Fitting a nanobody to a Bradyrhizobium immunity protein

How does a binder grip a surface that mixes greasy side chains, charges and bare backbone? That is the problem posed by this site on immunity protein 8 of a Bradyrhizobium polymorphic toxin system. Its strands offer backbone groups that need precisely placed hydrogen-bond partners, while the neighbouring helical surface sets hydrophobic residues among acidic and basic ones.

The target sequence is: MNNKPTVARVPQVESMANFKITLARIEMISPNERGEDMGLTFRFDRDQTSFTLPIFLNSREFDDTEMVKVARSKLHDAFKQLYSQCEDWQLSDDERRELARLNVRPNTLVP

The starting nanobody is: QVQLQESGGGLEQPGGSLRLSCATSGVDISNYLLGWYRQAPGKQRELVATFNYEGEANYADFVEGRFTISRDNAKNTVYLQMNGLRPEDTAVYYCHALVLDSYTLDADGYWGQGTQVTVSS

Predicted structure:
Amino acid sequence: MNNKPTVARVPQVESMANFKITLARIEMISPNERGEDMGLTFRFDRDQTSFTLPIFLNSREFDDTEMVKVARSKLHDAFKQLYSQCEDWQLSDDERRELARLNVRPNTLVP
Amino acid sequence: QVQLQESGGGLEQPGGSLRLSCATSGVDISNYLLGWYRQAPGKQRELVATFNYEGEANYADFVEGRFTISRDNAKNTVYLQMNGLRPEDTAVYYCHALVLDSYTLDADGYWGQGTQVTVSS
């Protein structure tokens, strides 16, 4: 019998990997109803997670040469808030061990 | 070391044309977000055109279809074709290159020294 009774490889390694962050696009647009006339699109890549986020700025509020610094600051604030909102989504060590124990028995395919 | 050098500026009549070049070294421009900025006397430096990482061009509203940004990866060079020049286009034009990744996070990027464009009637 090829059954491993311990918590096999916990997928903690992904939490140690950094995202590759790139600035994919700068767009100068006609002002929207909030007066935003500039969009910066950031791309975030990691093995199992990839996404893009646009940040919209009002160019009247900053020097054009500062747009990346301003956009990064807005990203930081957004991520800080999202982290706080999602903090209890993290599995505890006990929950991780229990899920690993249950998956030793039946093969359950999840799409 | 990344270096950018603009050329192609000069004196032109209204309605005339100029082609600016930005020769780059120490970098593969296909890995950078590229742009042209301009600074008129007494004004802040403003974004004119960008060439996005995926090869799309974007322009400030004041360009009004008169300018075209392009690149030649084999020559490691970025261009700004300027047609229909107007006196308000008079400025120093700067080439800018930026990459942002998780380890270098250099929000300022790299600047050339600029090339003067003067449009006078």
């Amino acid at each position: 019998m090829n059954n491993k009774p311990t918590v096999a490889r916990v997928p903690q390694v992904e939490s140690m990997a950094n995202f590759k962050i790139t600035l994919a696009r700068i767009e100068m647009i006609s002002p929207n109803e909030r007066g935003e006339d500039m969009g910066l699109t950031f791309r975030f890549d990691r093995d199992q997670t990839s996404f893009t986020l646009p940040i919209f700025l009002n160019s009247r509020e900053f020097d054009d040469t500062e747009m990346v610094k301003v956009a990064r600051s807005k990203l930081h604030d957004a991520f800080k808030q999202l982290y706080s909102q999602c903090e209890d989504w993290q599995l505890s060590d006990d929950e991780r061990r229990e899920l690993a124990r249950l998956n030793v028995r039946p093969n359950t395919l999840v799409p | 070391q990344v270096q950018l050098q603009e050329s192609g500026g000069g004196l032109e009549q209204p309605g005339g044309s100029l082609r600016l070049s930005c020769a780059t070294s120490g970098v593969d421009i296909s890995n950078y977000l590229l742009g042209w900025y301009r600074q008129a006397p007494g004004k802040q430096r403003e974004l004119v055109a960008t060439f996005n990482y995926e090869g799309e061009a974007n322009y400030a509203d004041f360009v009004e279809g008169r300018f075209t940004i392009s690149r030649d990866n084999a020559k490691n060079t970025v261009y700004l074709q300027m047609n229909g020049l107007r006196p308000e286009d008079t400025a120093v034009y700067y080439c800018h290159a930026l990459v942002l990744d998780s380890y270098t996070l250099d929000a300022d990027g790299y600047w050339g020294q600029g090339t003067q464009v003067t449009v006078s009637s």

Numbering runs sequentially along each chain, with no antibody scheme. Every structure and every verdict on binding here comes from computation rather than experiment.

At the start, the binder's CDR1 and CDR2 loops meet the target strand from L23 to M28, its framework rests against target D64, T65 and M67, and CDR3 reaches from target N18 to R72. Each variant is made from, and compared with, the best design so far. Residues belong to the binder unless marked as the target's.

Q: What do Y53M in CDR2 and L105V in CDR3 do?

A: Computed binding goes up, and both edits are carried forward. Y53 packed against target A24 and hydrogen-bonded to its backbone, whereas M53 has no lasting contact. V105 keeps the backbone hydrogen bond to target R72 and adds packing against target I21, T22, L23 and F42. Valine may suit this largely hydrophobic patch, but the two edits' effects cannot be separated.

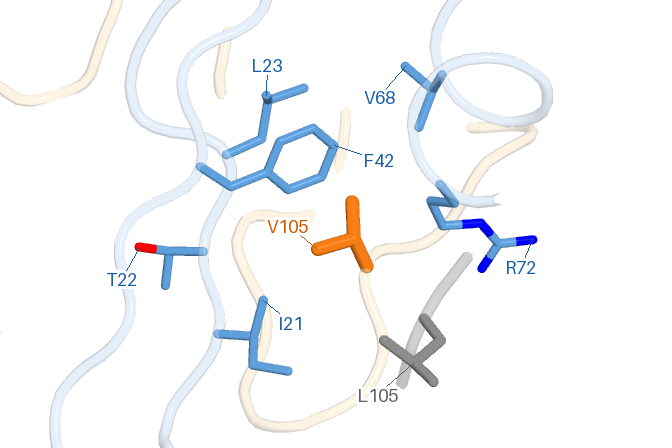
L105V beside target I21, T22, L23, F42 and R72, with the old side chain gray, the new one orange and target residues blue. Each close-up shows one of several predicted models, with close polar atoms joined by dashes; some don't hold up in repeat predictions, and the text doesn't count them.

Q: What about L33N in CDR1, with L100H, D101N and Y103T in CDR3?

A: Computed binding holds steady, so the edits are not kept. Position 33 trades packing on target L23, R25 and I26 for a hydrogen bond to the backbone of target L23. H100 and T103 settle against target T22 and N18 respectively, while N101 still only grazes target I21. Gains and losses may cancel.

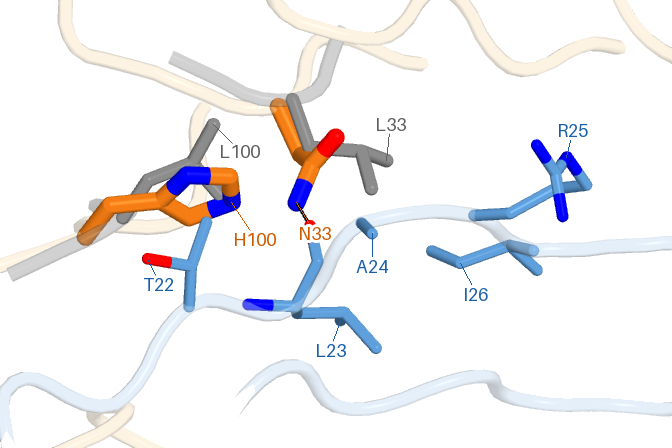
L33N and L100H near target residues T22 to I26.

Q: How does L33W in CDR1 fare with N58T in CDR2?

A: The variant is predicted to bind far more weakly. W33 adds contacts with target A24 and the backbone of target L23. T58 hydrogen-bonds to the backbone of target I26 instead of target M28, and T50 loses its own bond to target I26. Framework packing on target M67 also goes, suggesting a disturbed fit.

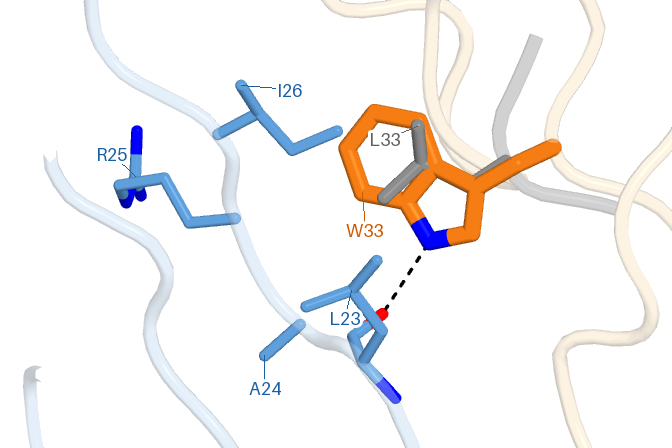
L33W beside target L23, A24, R25 and I26.

Q: What happens with Y103F in CDR3?

A: Computed binding is essentially unchanged, and tyrosine stays. Y103 only brushed target N18, F19 and I21, and F103 rests on target N18. The hydroxyl appears to contribute little here.

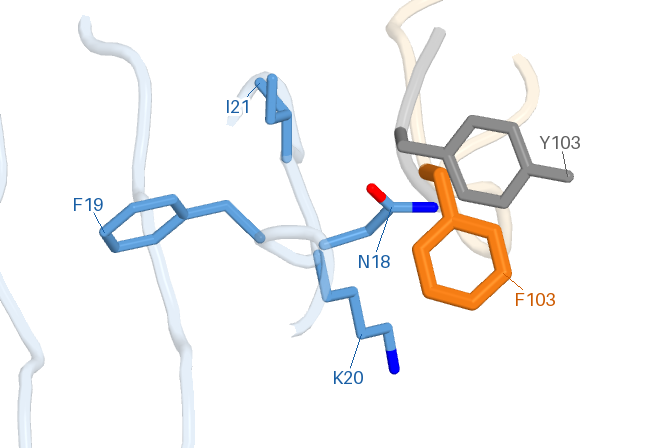
Y103F near target N18, F19, K20 and I21.

Q: And N52E and Y59I in CDR2, plus L100M and V105D in CDR3?

A: Computed binding goes down, and the pose shifts. E52 replaces a hydrogen bond to the backbone of target A24 with a salt bridge to target R25, and M100 pairs with the backbone of target L23. D105 loses valine's contacts, and I59 no longer brushes target M28. No single edit can be blamed.

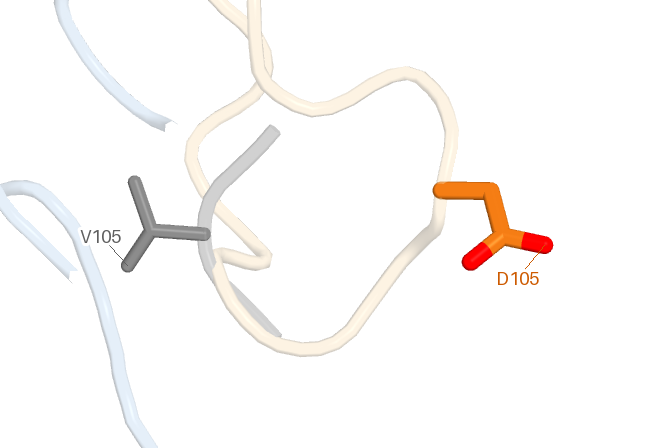
V105D, with the old binder laid onto the new pose and no target residue close enough to draw.

Q: What does N58G in CDR2 do alone?

A: Computed binding drops sharply, and no reliable pose emerges. N58 packed on target E27 and hydrogen-bonded to the backbone of target M28. Glycine has no side chain to do either job and may also loosen the binder's backbone.

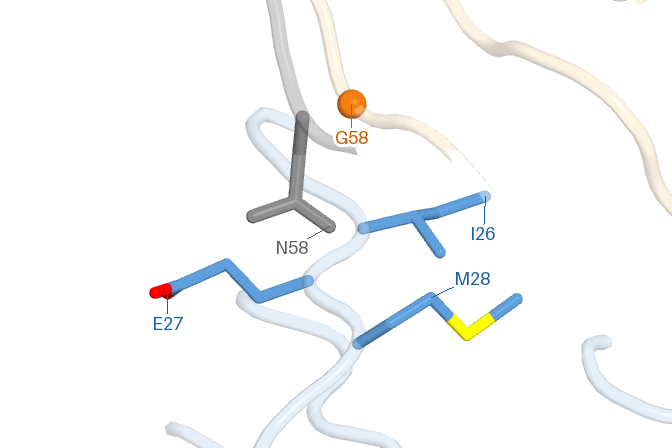
N58G beside target I26, E27 and M28.

Q: What comes of L33F in CDR1, with L100K, S102D and A107Q in CDR3?

A: This variant is predicted to bind much more weakly. F33 adds packing on target A24, and K100 and D102 pair with the backbone at target L23 and I21. However, Q107 gives up alanine's packing on target V68 and K69. As in the variant with W33, framework packing on target M67 and the T50 hydrogen bond disappear, hinting that a large ring at 33 unsettles the interface.

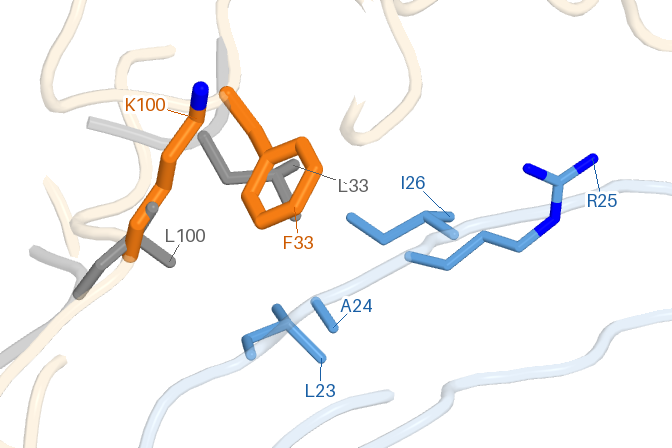
L33F and L100K near target residues L23 to I26.

Q: How about L33M in CDR1, N52Y in CDR2, and S102W and A107L in CDR3?

A: Computed binding falls steeply, with no dependable pose to inspect. L33, N52 and A107 all had established target contacts, while S102 was peripheral. Crowding from the larger replacements is plausible but unconfirmed.

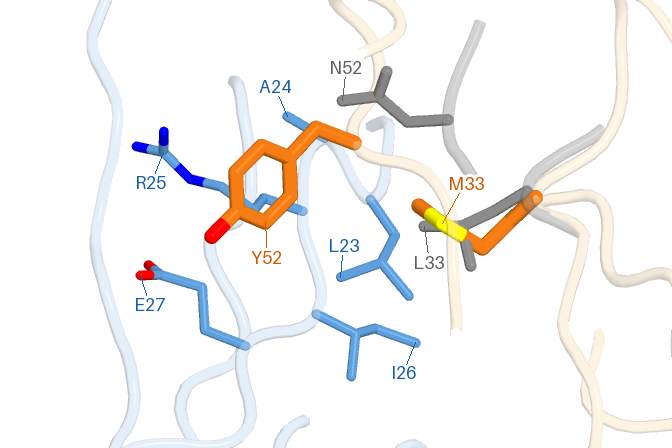
L33M and N52Y near target residues L23 to E27.

Q: What follows from Y59M in CDR2 and L100F in CDR3?

A: The variant is predicted to bind about as tightly as before and is set aside. M59 skims target M28 just as tyrosine did. F100 turns light contact with target T22 and L23 into packing, without any net benefit.

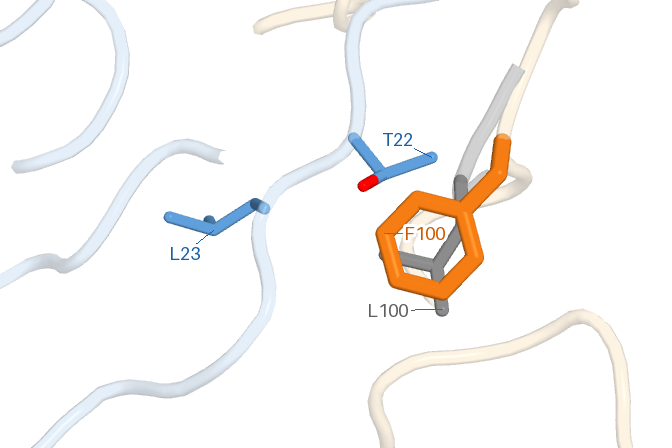
L100F beside target T22 and L23.

Q: What does V105D in CDR3 do by itself?

A: Computed binding stays level, and valine is retained. D105 gives up the hydrophobic patch but forms a salt bridge with target R72, while M53 and L100 gain backbone bonds to target A24 and L23. These may compensate. This edit alone therefore does not explain the decline of the earlier variant containing it.

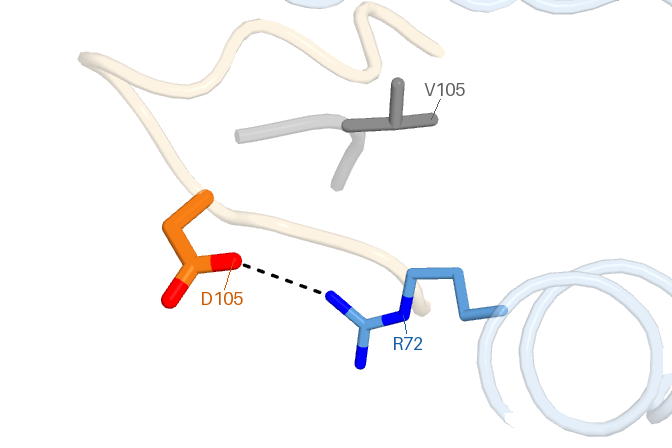
V105D beside target R72, with the old binder laid onto the new pose.

Q: What is the effect of T50D in CDR2?

A: Computed binding goes down heavily, and the model finds no convincing pose. T50 both packed on target I26 and hydrogen-bonded to its backbone. Aspartate lacks threonine's methyl and hydroxyl groups, and probably places a poorly accommodated charge against a greasy residue.

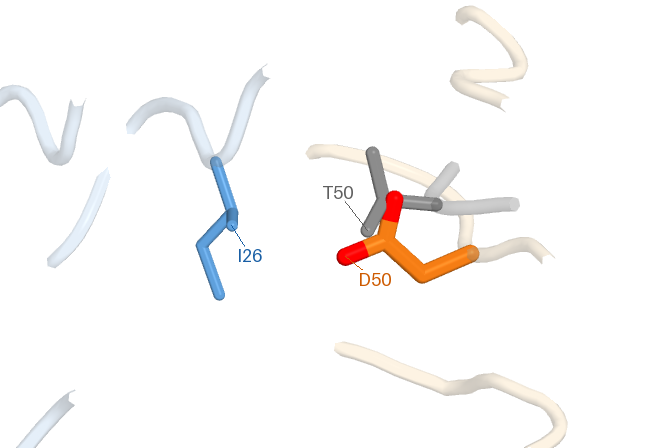
T50D beside target I26.

Q: What about E54D and A57S in CDR2, with D101I and S102Y in CDR3?

A: The variant is predicted to bind more tightly and becomes the best design so far. E54 only grazed target R43, while the shorter D54 forms a salt bridge with target R25. Nearby, N52 gains packing on target R25 and a hydrogen bond to the backbone of target I26, and M53 pairs with target A24. S57, I101 and Y102 have no persistent contacts. A better seated CDR2 is a reasonable inference, though no edit is isolated.

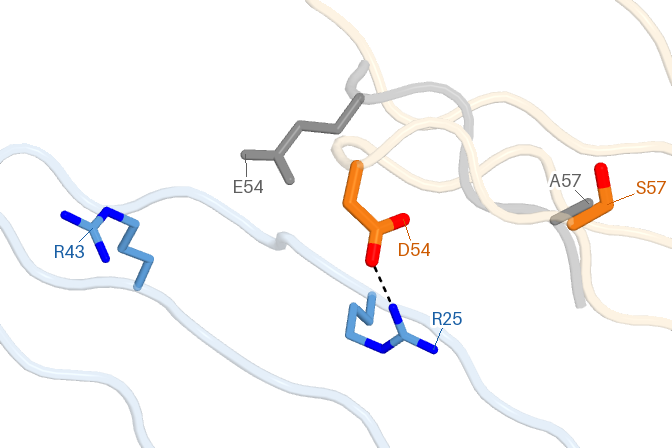
E54D and A57S, shown with target R25 and R43.

Q: How does N52G in CDR2 fare with Y103F, T104A and A107S in CDR3?

A: Computed binding goes down. G52 loses the contacts with target R25 and I26. F103 loses the packing on target N18 and K20 and the backbone bond to target I21 that Y103 now makes. A104 drops a faint contact, and S107 no longer packs on target K69. The cost may be spread over both loops.

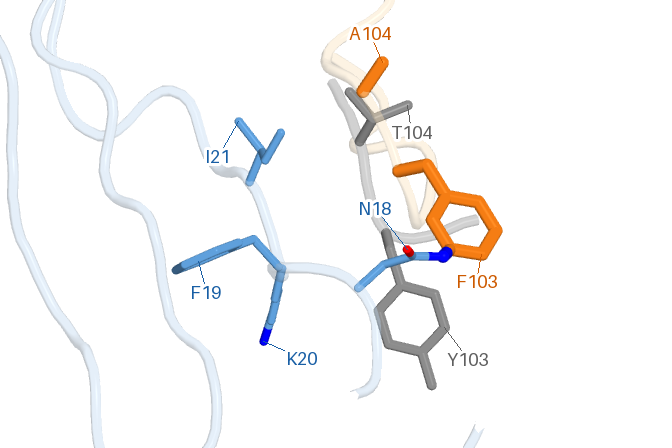
Y103F and T104A near target residues N18 to I21.

Q: What does Y32S in CDR1 do?

A: Computed binding goes up, and the edit is kept. Neither side chain makes steady contact with the target, and Y103 even loses its packing on target K20, so the contacts do not explain the gain.

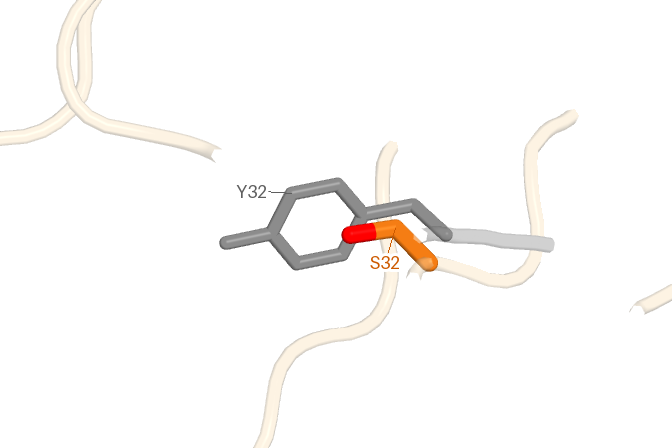
Y32S, with no target residue close enough to draw.

Q: And L33I, next door in CDR1?

A: The variant is predicted to bind more weakly. I33 keeps leucine's partners and adds target A24, but Y103 and V105 lose their backbone bonds to target I21. Isoleucine branches closer to the backbone than leucine or the tolerated asparagine, so shape may matter more than greasiness here.

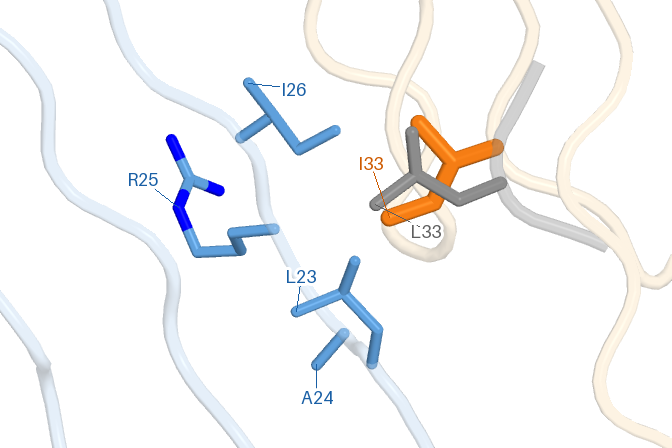
L33I beside target L23, A24, R25 and I26.

Q: What results from N52V in CDR2 and L100D in CDR3?

A: Computed binding declines sharply. V52 still packs on target R25, but its side chain cannot hydrogen-bond to target I26. D100 keeps contact with target T22 and loses target K20. T50's bond to target I26 and the CDR3 backbone bonds to target I21 also vanish, suggesting a looser hold along the strand.

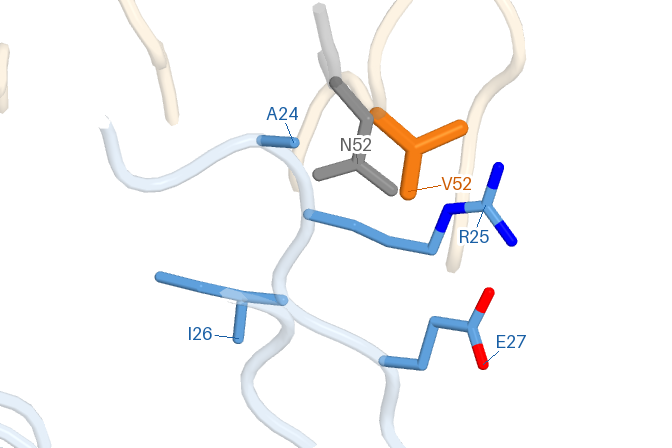
N52V near target A24, R25, I26 and E27.

Q: What about N52S in CDR2, with I101D, Y102S and D106K in CDR3?

A: Much weaker binding is predicted, with no trustworthy pose. Positions 101 and 102, which had no steady contacts, return to their starting residues. Serine may be too short to replace N52 at target I26, and K106 puts a positive charge where aspartate lay near target R72. Either could contribute.

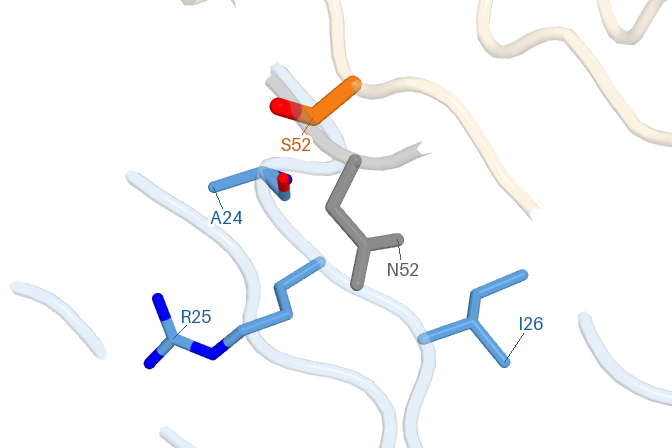
N52S beside target A24, R25 and I26.

Q: How does T50Q in CDR2 do with Y103F, D106Y and G109Y in CDR3?

A: Computed binding plunges, and the pose is unresolved. Y103F was neutral alone in an earlier background, D106 only brushed target V68 and R72, and G109 had no steady contact. Replacing T50's compact fit on target I26 with a longer side chain is a likely cause, although the new tyrosines could also interfere.

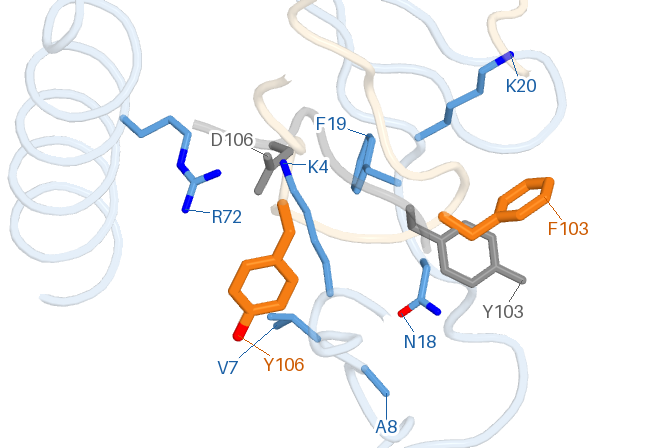
Y103F and D106Y, with the variant laid onto the earlier pose and target residues including N18, F19, K20 and R72.

Q: What happens with N58A in CDR2, plus Y102W, D108E and G109N in CDR3?

A: The variant is predicted to bind far more weakly, in a shifted pose. A58 still packs on target M28 but loses the hydrogen bond and the contact with target E27. N52 moves over to those residues, and L33 leaves target L23 and R25. N109 gains target T65, while W102 and E108 remain without steady contacts. The slippage fits a role for N58 in aligning the binder.

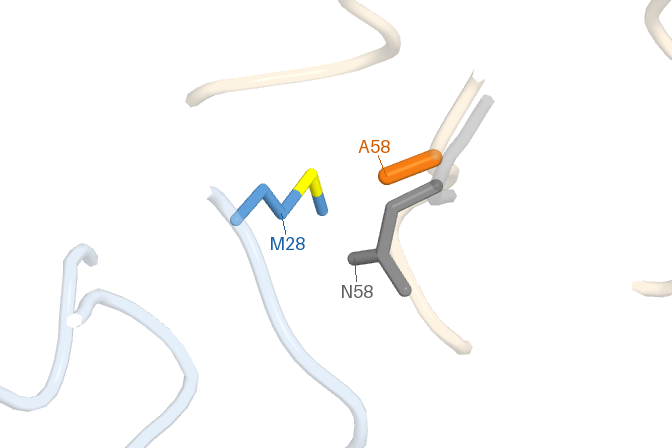
N58A beside target M28, with the old binder laid onto the new pose.

The best design overall carries Y32S, Y53M, E54D, A57S, D101I, S102Y and L105V. It is predicted to bind far more tightly than the start, with a confidently modelled interface.

Its sequence is: QVQLQESGGGLEQPGGSLRLSCATSGVDISNSLLGWYRQAPGKQRELVATFNMDGESNYADFVEGRFTISRDNAKNTVYLQMNGLRPEDTAVYYCHALVLIYYTVDADGYWGQGTQVTVSS

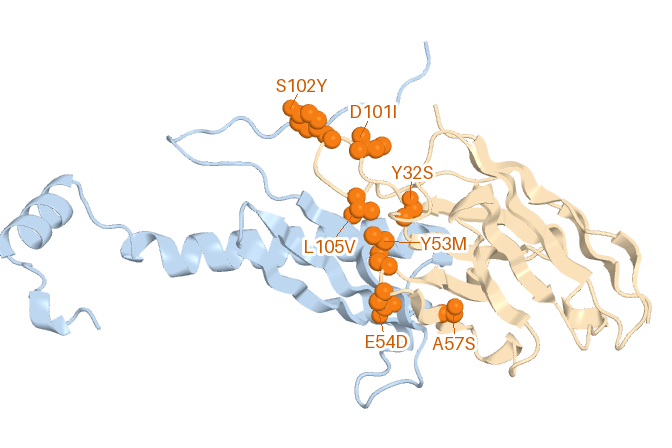
The final complex, with the target pale blue, the binder pale orange and side chains that differ from the start as orange spheres.

What does this target want? The predictions favor compact polar side chains that hydrogen-bond to its strand backbone: T50 and N52 at target I26, and N58 at target M28. Single edits support T50 and N58 directly, whereas N52 is only ever replaced in combinations, all of which lower computed binding. Leucine is favored at 33, against target L23, R25 and I26.

In CDR3, the favored arrangement pairs the backbones of Y103 and V105 with target I21, and keeps a small A107 against target K69. Side chains at 100, 103 and 105 showed some latitude in an earlier background. Framework residues Y37, Q44, R45, L47 and W111 cover the target surface from D63 to M67, though none is tested by an edit.

The predictions argue against aspartate at 50, removing the amide at 58 and isoleucine at 33, and less directly against large rings at 33. Extra packing or a new salt bridge is not enough on its own: the favored designs preserve the hydrogen bonds along the target's strand.